Engineer: The target is UPF0237 protein C815_00485, from the Terrabacteria group, possibly just one domain of it. Where does our 94-residue minibinder sit on it?

Target: MKAVITVVGSDRVGILAMIANACATHNVNVLDVSQTIIDGIFTMTMITDCSQVSDFEKFAANMEVLGTENSLIVRVMNQDIFHAMHTI

Starting binder: SNLNVTVYANLELEKDGKKRYLKVKLKIKKGKPIWEISDSTSFKLSKKEIKKAIEKIVKDIMKRVEKIEELSKEEILEIKMELIAELLIFLEMN

Structure prediction before any mutation:
Amino acid sequence: MKAVITVVGSDRVGILAMIANACATHNVNVLDVSQTIIDGIFTMTMITDCSQVSDFEKFAANMEVLGTENSLIVRVMNQDIFHAMHTI
Amino acid sequence: SNLNVTVYANLELEKDGKKRYLKVKLKIKKGKPIWEISDSTSFKLSKKEIKKAIEKIVKDIMKRVEKIEELSKEEILEIKMELIAELLIFLEMN
Repeated sequence: MKAVITVVGSDRVGILAMIANACATHNVNVLDVSQTIIDGIFTMTMITDCSQVSDFEKFAANMEVLGTENSLIVRVMNQDIFHAMHTI
Repeated sequence: SNLNVTVYANLELEKDGKKRYLKVKLKIKKGKPIWEISDSTSFKLSKKEIKKAIEKIVKDIMKRVEKIEELSKEEILEIKMELIAELLIFLEMN
């Protein structure tokens, strides 16, 4: 199962390290990372392998809380389910 | 706040003779933003194309949001960040 993680916030050092560490804690493998600045706002998109996660919804909630605690918008979405909904 | 506002942007994209129509709607109800995205998804966008699409939509919507006197600068910034977050995950997955 693959998930997309998006991170949006003010430009700051250490965001990649913080998110990657949280992924490792939950046995989530990071497959791809893309970063850019859009209208002065830092953005990051990660493709992850969540096949070893025991509770995906708990992982997603924990990541979103981590974002809130650090003034970031973190979103986690199951890529496989989302893709199936939009192929029709 | 009892603010009720609707703002939207339309974007037409073209690639290899195909057109993709993207509509982004912001509803602000009781000070809370609600986003709705409608998209024909007729072709994939590269990461560069996604960035350009988001920049165009953000510029268009935020030009109007910034004129809403009931919103603080902090609320306007939060709306911009949320708009980018919604578009980024949607376009990366489509």

Analyst: Two binder helices lie against the target's strands. The second covers a nonpolar patch around target Val8, Ile41 and Ile73, flanked by Asp39 and Arg75, and extends toward Val4 and Met77. All structures and outcomes here come from computed predictions, not measurements. Each variant is built on and compared with the best design so far, the reference.

Engineer: What do Met81Ser and Asn94Gly do to the starting binder?

Analyst: The modelled interaction gets weaker. Binder Met81 rests against target Val8, Gly9, Ile41 and Ile73, a patch that small, polar serine hardly reaches. Gly94 also loses most of the contact with target Phe82, so either mutation could be responsible.

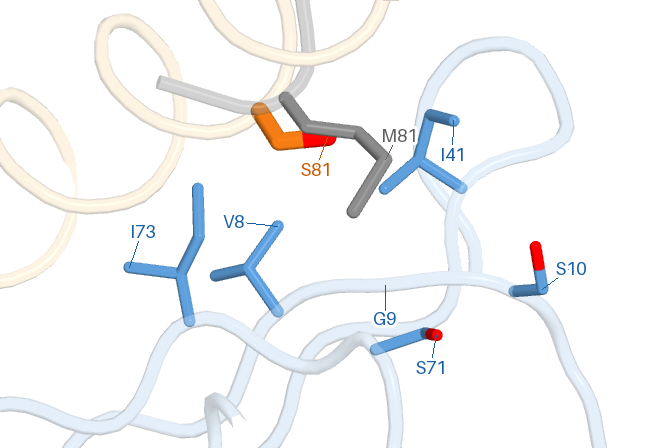
Met81Ser, with the old side chain gray, the new one orange, and target residues including Val8, Ile41 and Ile73 blue. These views use one predicted model apiece and draw its polar contacts as dashes; some don't hold up in repeat predictions, and the text doesn't count them.

Engineer: What about Lys80Tyr with Met81Val?

Analyst: This variant is far less likely to bind, by the model. Binder Lys80 makes a salt bridge to target Asp39 and a hydrogen bond to its backbone. Tyrosine lacks the charge, and valine lacks methionine's reach, but with no reliable placement of the variant, these explanations are inferences.

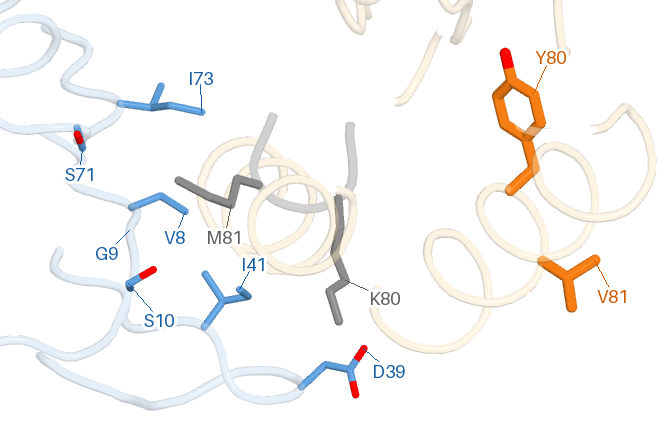
Lys80Tyr and Met81Val, laid onto the reference pose beside target Val8, Asp39, Ile41 and Ile73.

Engineer: And Lys80Asp, Glu86Tyr and Glu92Ser?

Analyst: A much weaker binder is expected, and its pose is uncertain. Binder Asp80 might repel target Asp39, while Tyr86 cannot keep the salt bridge to target Arg75. Ser92 also shortens the side chain beside target Thr45.

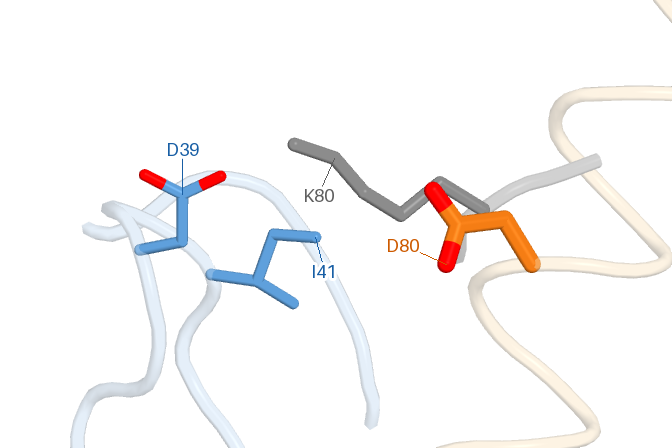
Lys80Asp beside target Asp39 and Ile41.

Engineer: How do Thr6Pro, Leu45Asp and Ile89Met fare?

Analyst: They weaken the modelled interaction. Binder Met89 keeps target Arg75 and Met77 but loses target Thr6. Binder positions 6 and 45 have no consistent target contact, though proline in a strand could disturb the fold, so methionine's own effect is unclear.

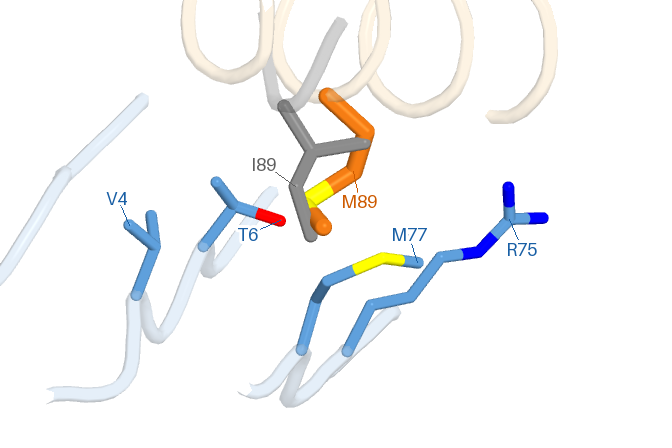
Ile89Met among target Val4, Thr6, Arg75 and Met77.

Engineer: What happens with Glu82Gly, Ile84Ala and Asn94Leu?

Analyst: Binding becomes less likely, by the model. Binder Ile84 nestles among target Val8, Ile38 and Ile41, a surface alanine only grazes. Gly82 scarcely reaches target Ile73, and Leu94 lets go of target Phe82. The combined loss of nonpolar contact is a plausible cause.

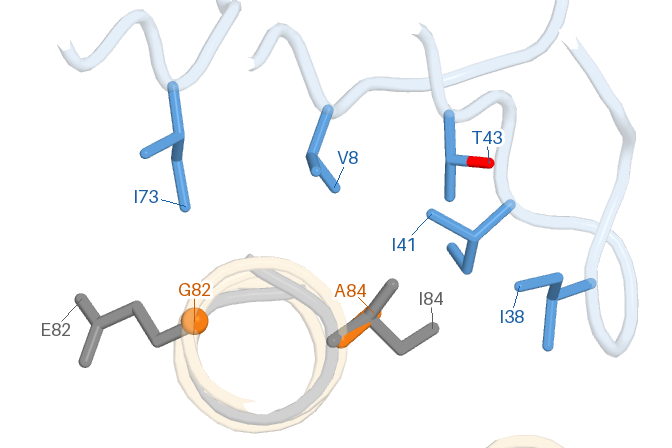
Ile84Ala and Glu82Gly near target Val8, Ile38, Ile41 and Ile73.

Engineer: And Lys80Arg with Glu86Ser?

Analyst: The modelled interaction is about unchanged, so the reference stays. Arginine preserves the salt bridge to target Asp39, while serine drops the one to target Arg75. That suggests the second bridge is dispensable, unless arginine compensates for it.

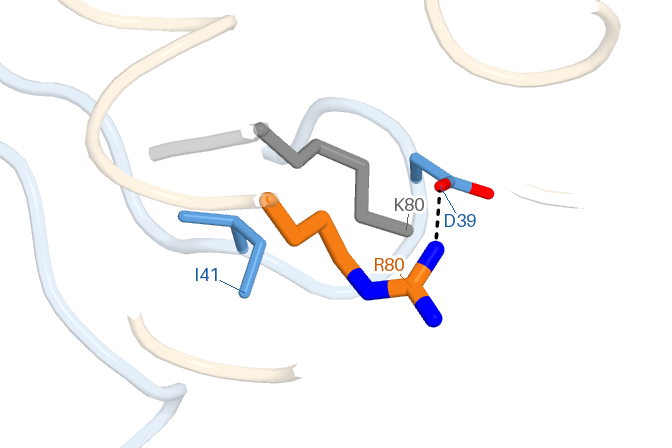
Lys80Arg beside target Asp39 and Ile41.

Engineer: What of Lys80Met, Ala85Ile and Glu92Gly?

Analyst: The model makes binding far less likely and offers no dependable pose. Methionine removes the charge facing target Asp39, isoleucine may crowd target Val8 and Ile73, and glycine may loosen the binder's helix. Their effects cannot be separated.

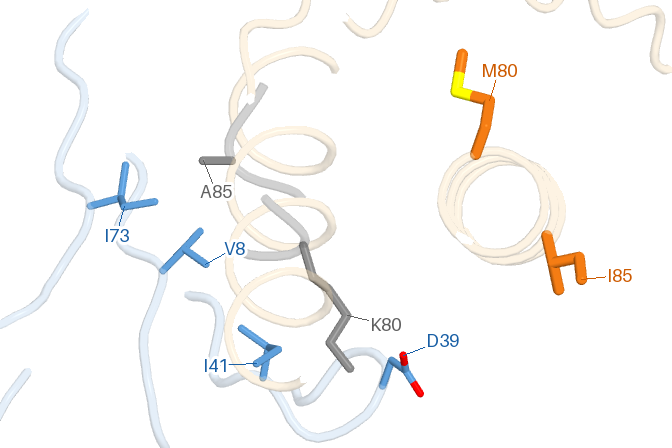
Ala85Ile and Lys80Met, laid onto the reference pose near target Val8, Asp39, Ile41 and Ile73.

Engineer: How about Phe90Trp with Met93Thr?

Analyst: The modelled interaction gets stronger, and this variant becomes the reference. Binder Thr93 keeps target Val4 and trades Gln79 and Phe82 for Met77, while binder Ile89 gains target Val4. Trp90 loses phenylalanine's contact with target Phe82 and finds no steady partner. A closer fit around target Val4 and Met77 may help, but neither mutation is tested alone.

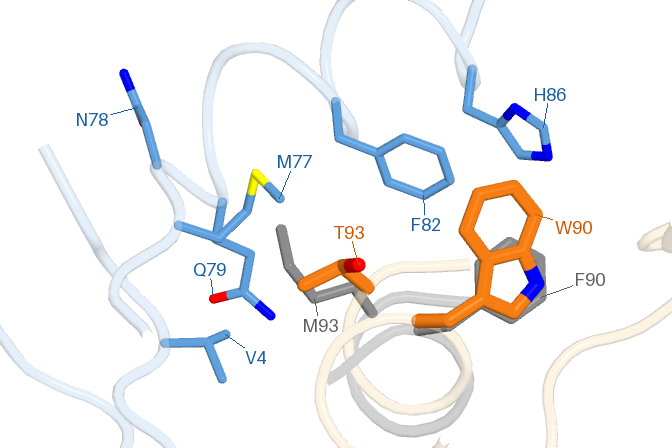
Met93Thr and Phe90Trp near target Val4, Met77, Gln79 and Phe82.

Engineer: From there, what do Leu88Thr and Ile89Leu do?

Analyst: This is expected to be a much weaker binder. Binder Leu89 retains target Val4 and Met77 but loses Thr6 and Arg75. Thr88 still meets target Thr6 and adds Thr43, so contacts only partly explain the drop. Threonine's polarity and lower helix preference may contribute.

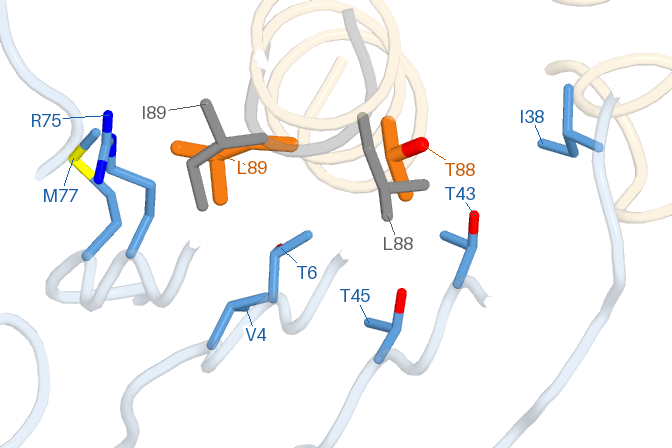
Ile89Leu and Leu88Thr among target Val4, Thr6, Thr43, Arg75 and Met77.

Engineer: And Lys51His with Thr93Met?

Analyst: It is less likely to bind, by the model. In the binder's first helix, His51 stays against target Thr36 and Ile38 but loses lysine's hydrogen bond to Thr36. Met93 trades target Met77 back for Gln79 and Phe82. Either change could matter.

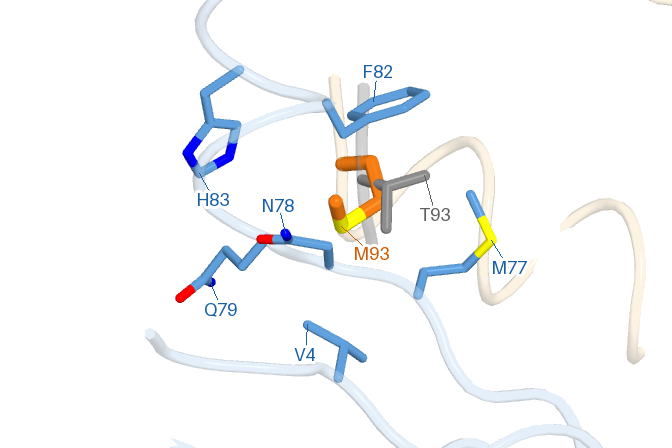
Thr93Met near target Val4, Met77, Gln79 and Phe82.

Engineer: What comes of Glu55Lys, Val58Ile and Ala85Val?

Analyst: Predicted binding stays about level, and none is carried forward. Binder Val85 adds target Thr6 to Val8 and Ile73, so there seems to be room for a slightly larger side chain. Ile58 loosens the contact with target Asp39, and Lys55 only brushes target Ile38. Gains and losses may cancel.

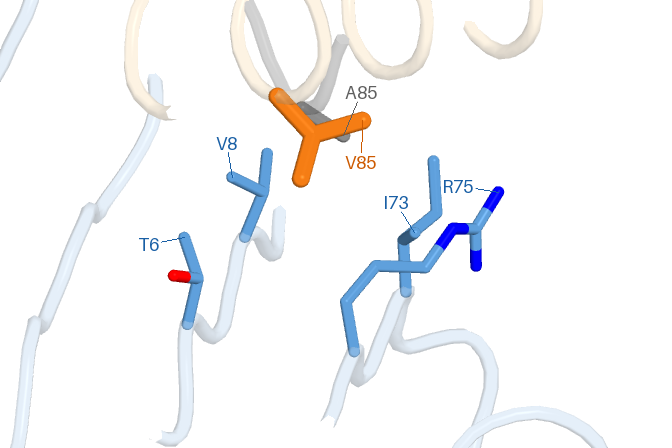
Ala85Val among target Thr6, Val8, Ile73 and Arg75.

Engineer: What about Met81Lys with Ile89Leu?

Analyst: The variant is about as likely to bind, by the model, and the reference stands. Binder Lys81 loses target Ile73 but keeps Val8, Gly9 and Ile41, probably because its long hydrocarbon stem can stand in for methionine. Leu89 gives up target Val4 and Thr6, yet the pair shows no net cost.

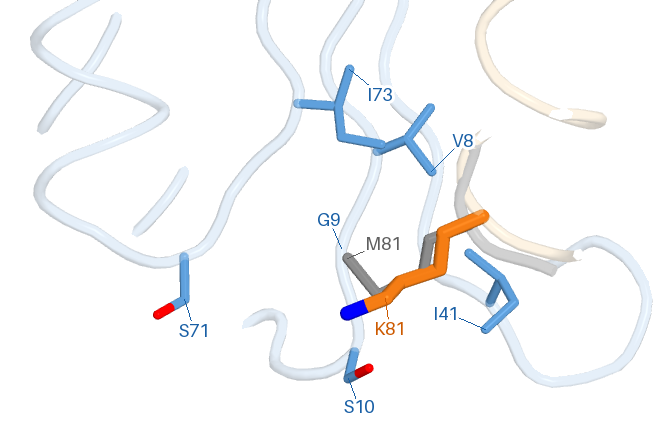
Met81Lys beside target Val8, Gly9, Ile41 and Ile73.

Engineer: And Lys51Gln with Glu55Met?

Analyst: The modelled interaction holds roughly steady, so neither is kept. Binder Gln51 loses the hydrogen bond to target Thr36 and the contact with Ile38. Met55 settles against target Ile38 and Asp39, where glutamate contributes little, perhaps offsetting that loss.

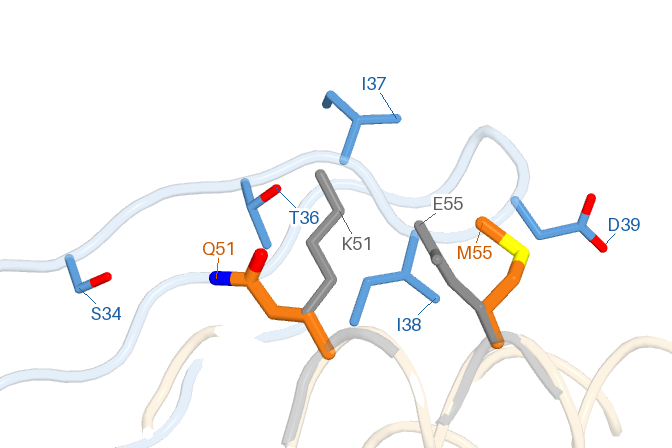
Lys51Gln and Glu55Met along target Thr36, Ile37, Ile38 and Asp39.

Engineer: How do Glu55Met, Leu77Lys and Lys80Ala fare?

Analyst: The modelled interaction gets far weaker. Binder Ala80 loses both the salt bridge and the backbone hydrogen bond to target Asp39. Binder positions 55 and 77 only skim the target before and after, making the loss of Lys80 the likeliest cause, though it is not isolated.

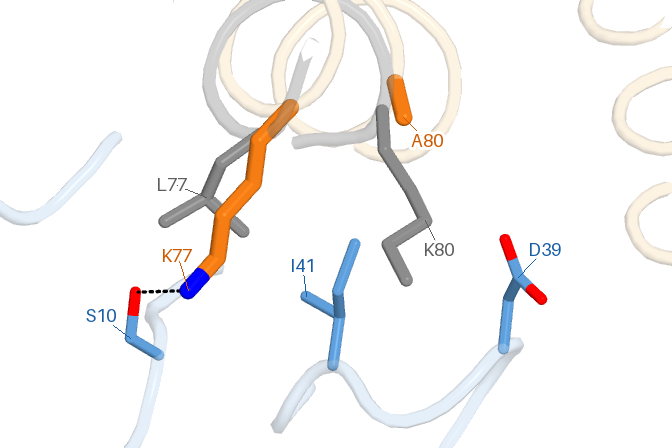
Lys80Ala and Leu77Lys near target Ser10, Asp39 and Ile41.

Engineer: What happens with Lys51His, Met81Thr and Ile84Ala?

Analyst: A weaker binder is expected. Binder Thr81 no longer reaches target Ile41 or Ile73, Ala84 loses target Val8 and Ile38, and His51 lacks the hydrogen bond to target Thr36. The shorter side chains probably leave the nonpolar patch poorly covered.

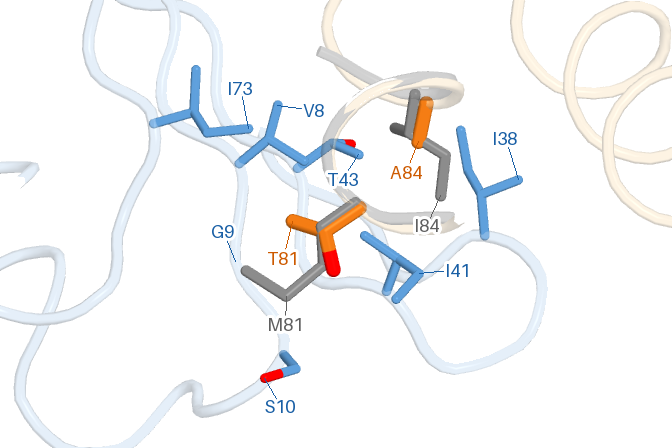
Met81Thr and Ile84Ala near target Val8, Ile38, Ile41 and Ile73.

Engineer: And Glu86Asp with Ile89His?

Analyst: By the model, binding is much less likely. Binder Asp86 keeps the salt bridge to target Arg75, but His89 holds only target Met77, losing Val4, Thr6 and Arg75. A rigid, polar ring seems ill suited to that largely nonpolar spot.

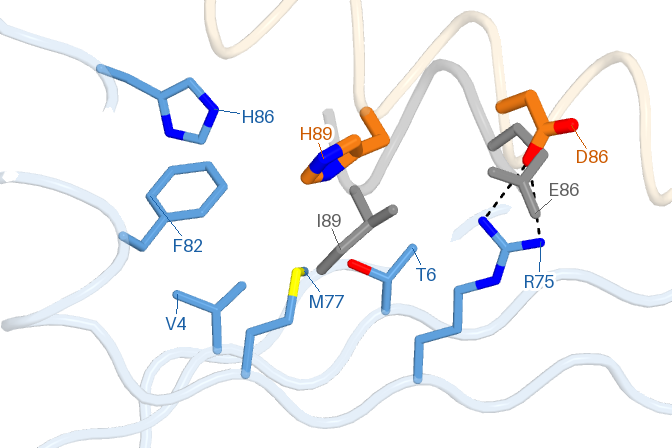
Ile89His and Glu86Asp among target Val4, Thr6, Arg75 and Met77.

Engineer: What do Met81Lys, Ile89Met and Thr93Met do?

Analyst: This variant is expected to be a stronger binder and becomes the reference. Binder Met89 spans target Val4, Thr6, Arg75 and Met77 and adds Val76. Met93 keeps target Val4 and Met77 and adds Gln79, while Lys81 covers target Val8, Gly9 and Ile41. Binder Lys51 also gains a hydrogen bond to the backbone of target Ile37. Flexible methionines may fit this surface well, but each mutation also appears in an earlier variant that brings no gain, so context seems to matter.

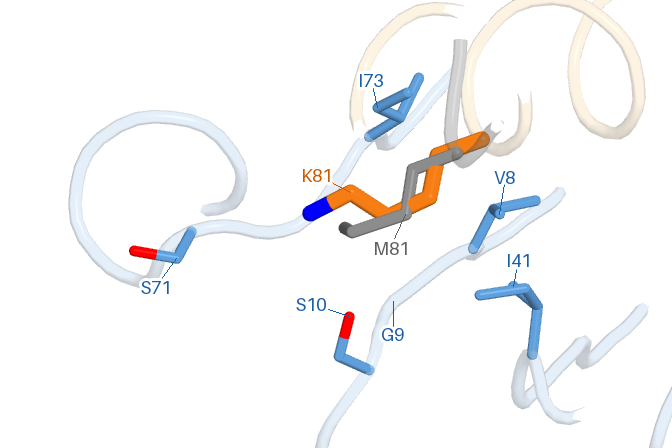
Met81Lys near target Val8, Gly9, Ile41 and Ile73.

Engineer: What about Met89Leu with Trp90Phe?

Analyst: The modelled interaction weakens, so the reference stays. Binder Leu89 loses target Val4, Thr6 and Val76. In this reference, binder Trp90 lies against target Ala84 and Met85, whereas phenylalanine finds no lasting contact. Both replacements may lack the reach.

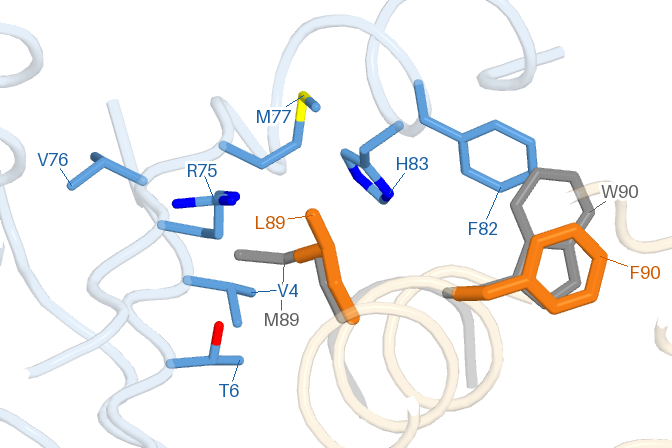
Met89Leu and Trp90Phe near target Val4, Thr6, Val76, Met77 and Phe82.

Engineer: Which design comes out best overall?

Analyst: The one carrying Met81Lys, Ile89Met and Phe90Trp, with position 93 back at methionine. By the model, it is far more likely to bind than the start, and its interface is confidently predicted.

Its sequence: SNLNVTVYANLELEKDGKKRYLKVKLKIKKGKPIWEISDSTSFKLSKKEIKKAIEKIVKDIMKRVEKIEELSKEEILEIKKELIAELLMWLEMN

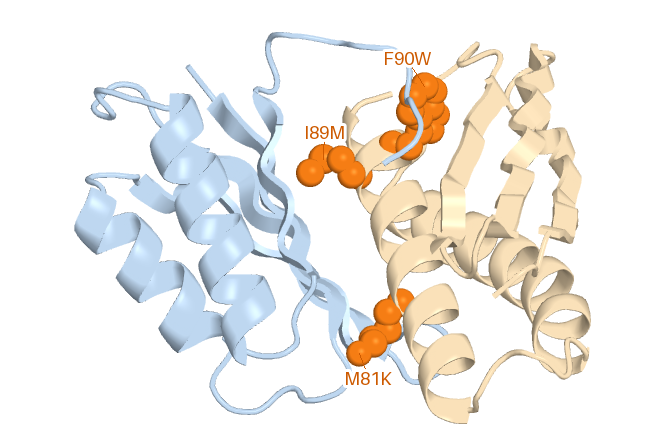
The whole final complex, with the target pale blue, the binder pale orange, and the side chains changed by Met81Lys, Ile89Met and Phe90Trp as orange spheres.

Engineer: So what does this target want from a binder?

Analyst: The predictions favor a positive charge at binder position 80, lysine or arginine, facing target Asp39. Over the patch around target Val8 and Ile41, they favor a long side chain at 81, methionine or lysine, with isoleucine at 84 and alanine or valine at 85. Toward target Val4, Thr6 and Met77, the preferred combination is nonpolar: binder Leu88, Met89 and Met93, with Trp90 reaching a nearby target loop. Binder Lys51 and Glu86 add polar links to target Thr36 and Arg75, though each is replaced in some variant without net cost.

The predictions argue against a neutral or acidic residue at binder position 80, short side chains at 81 and 84, threonine at 88 and histidine at 89. Every variant combines mutations, so these preferences for single positions remain inferences.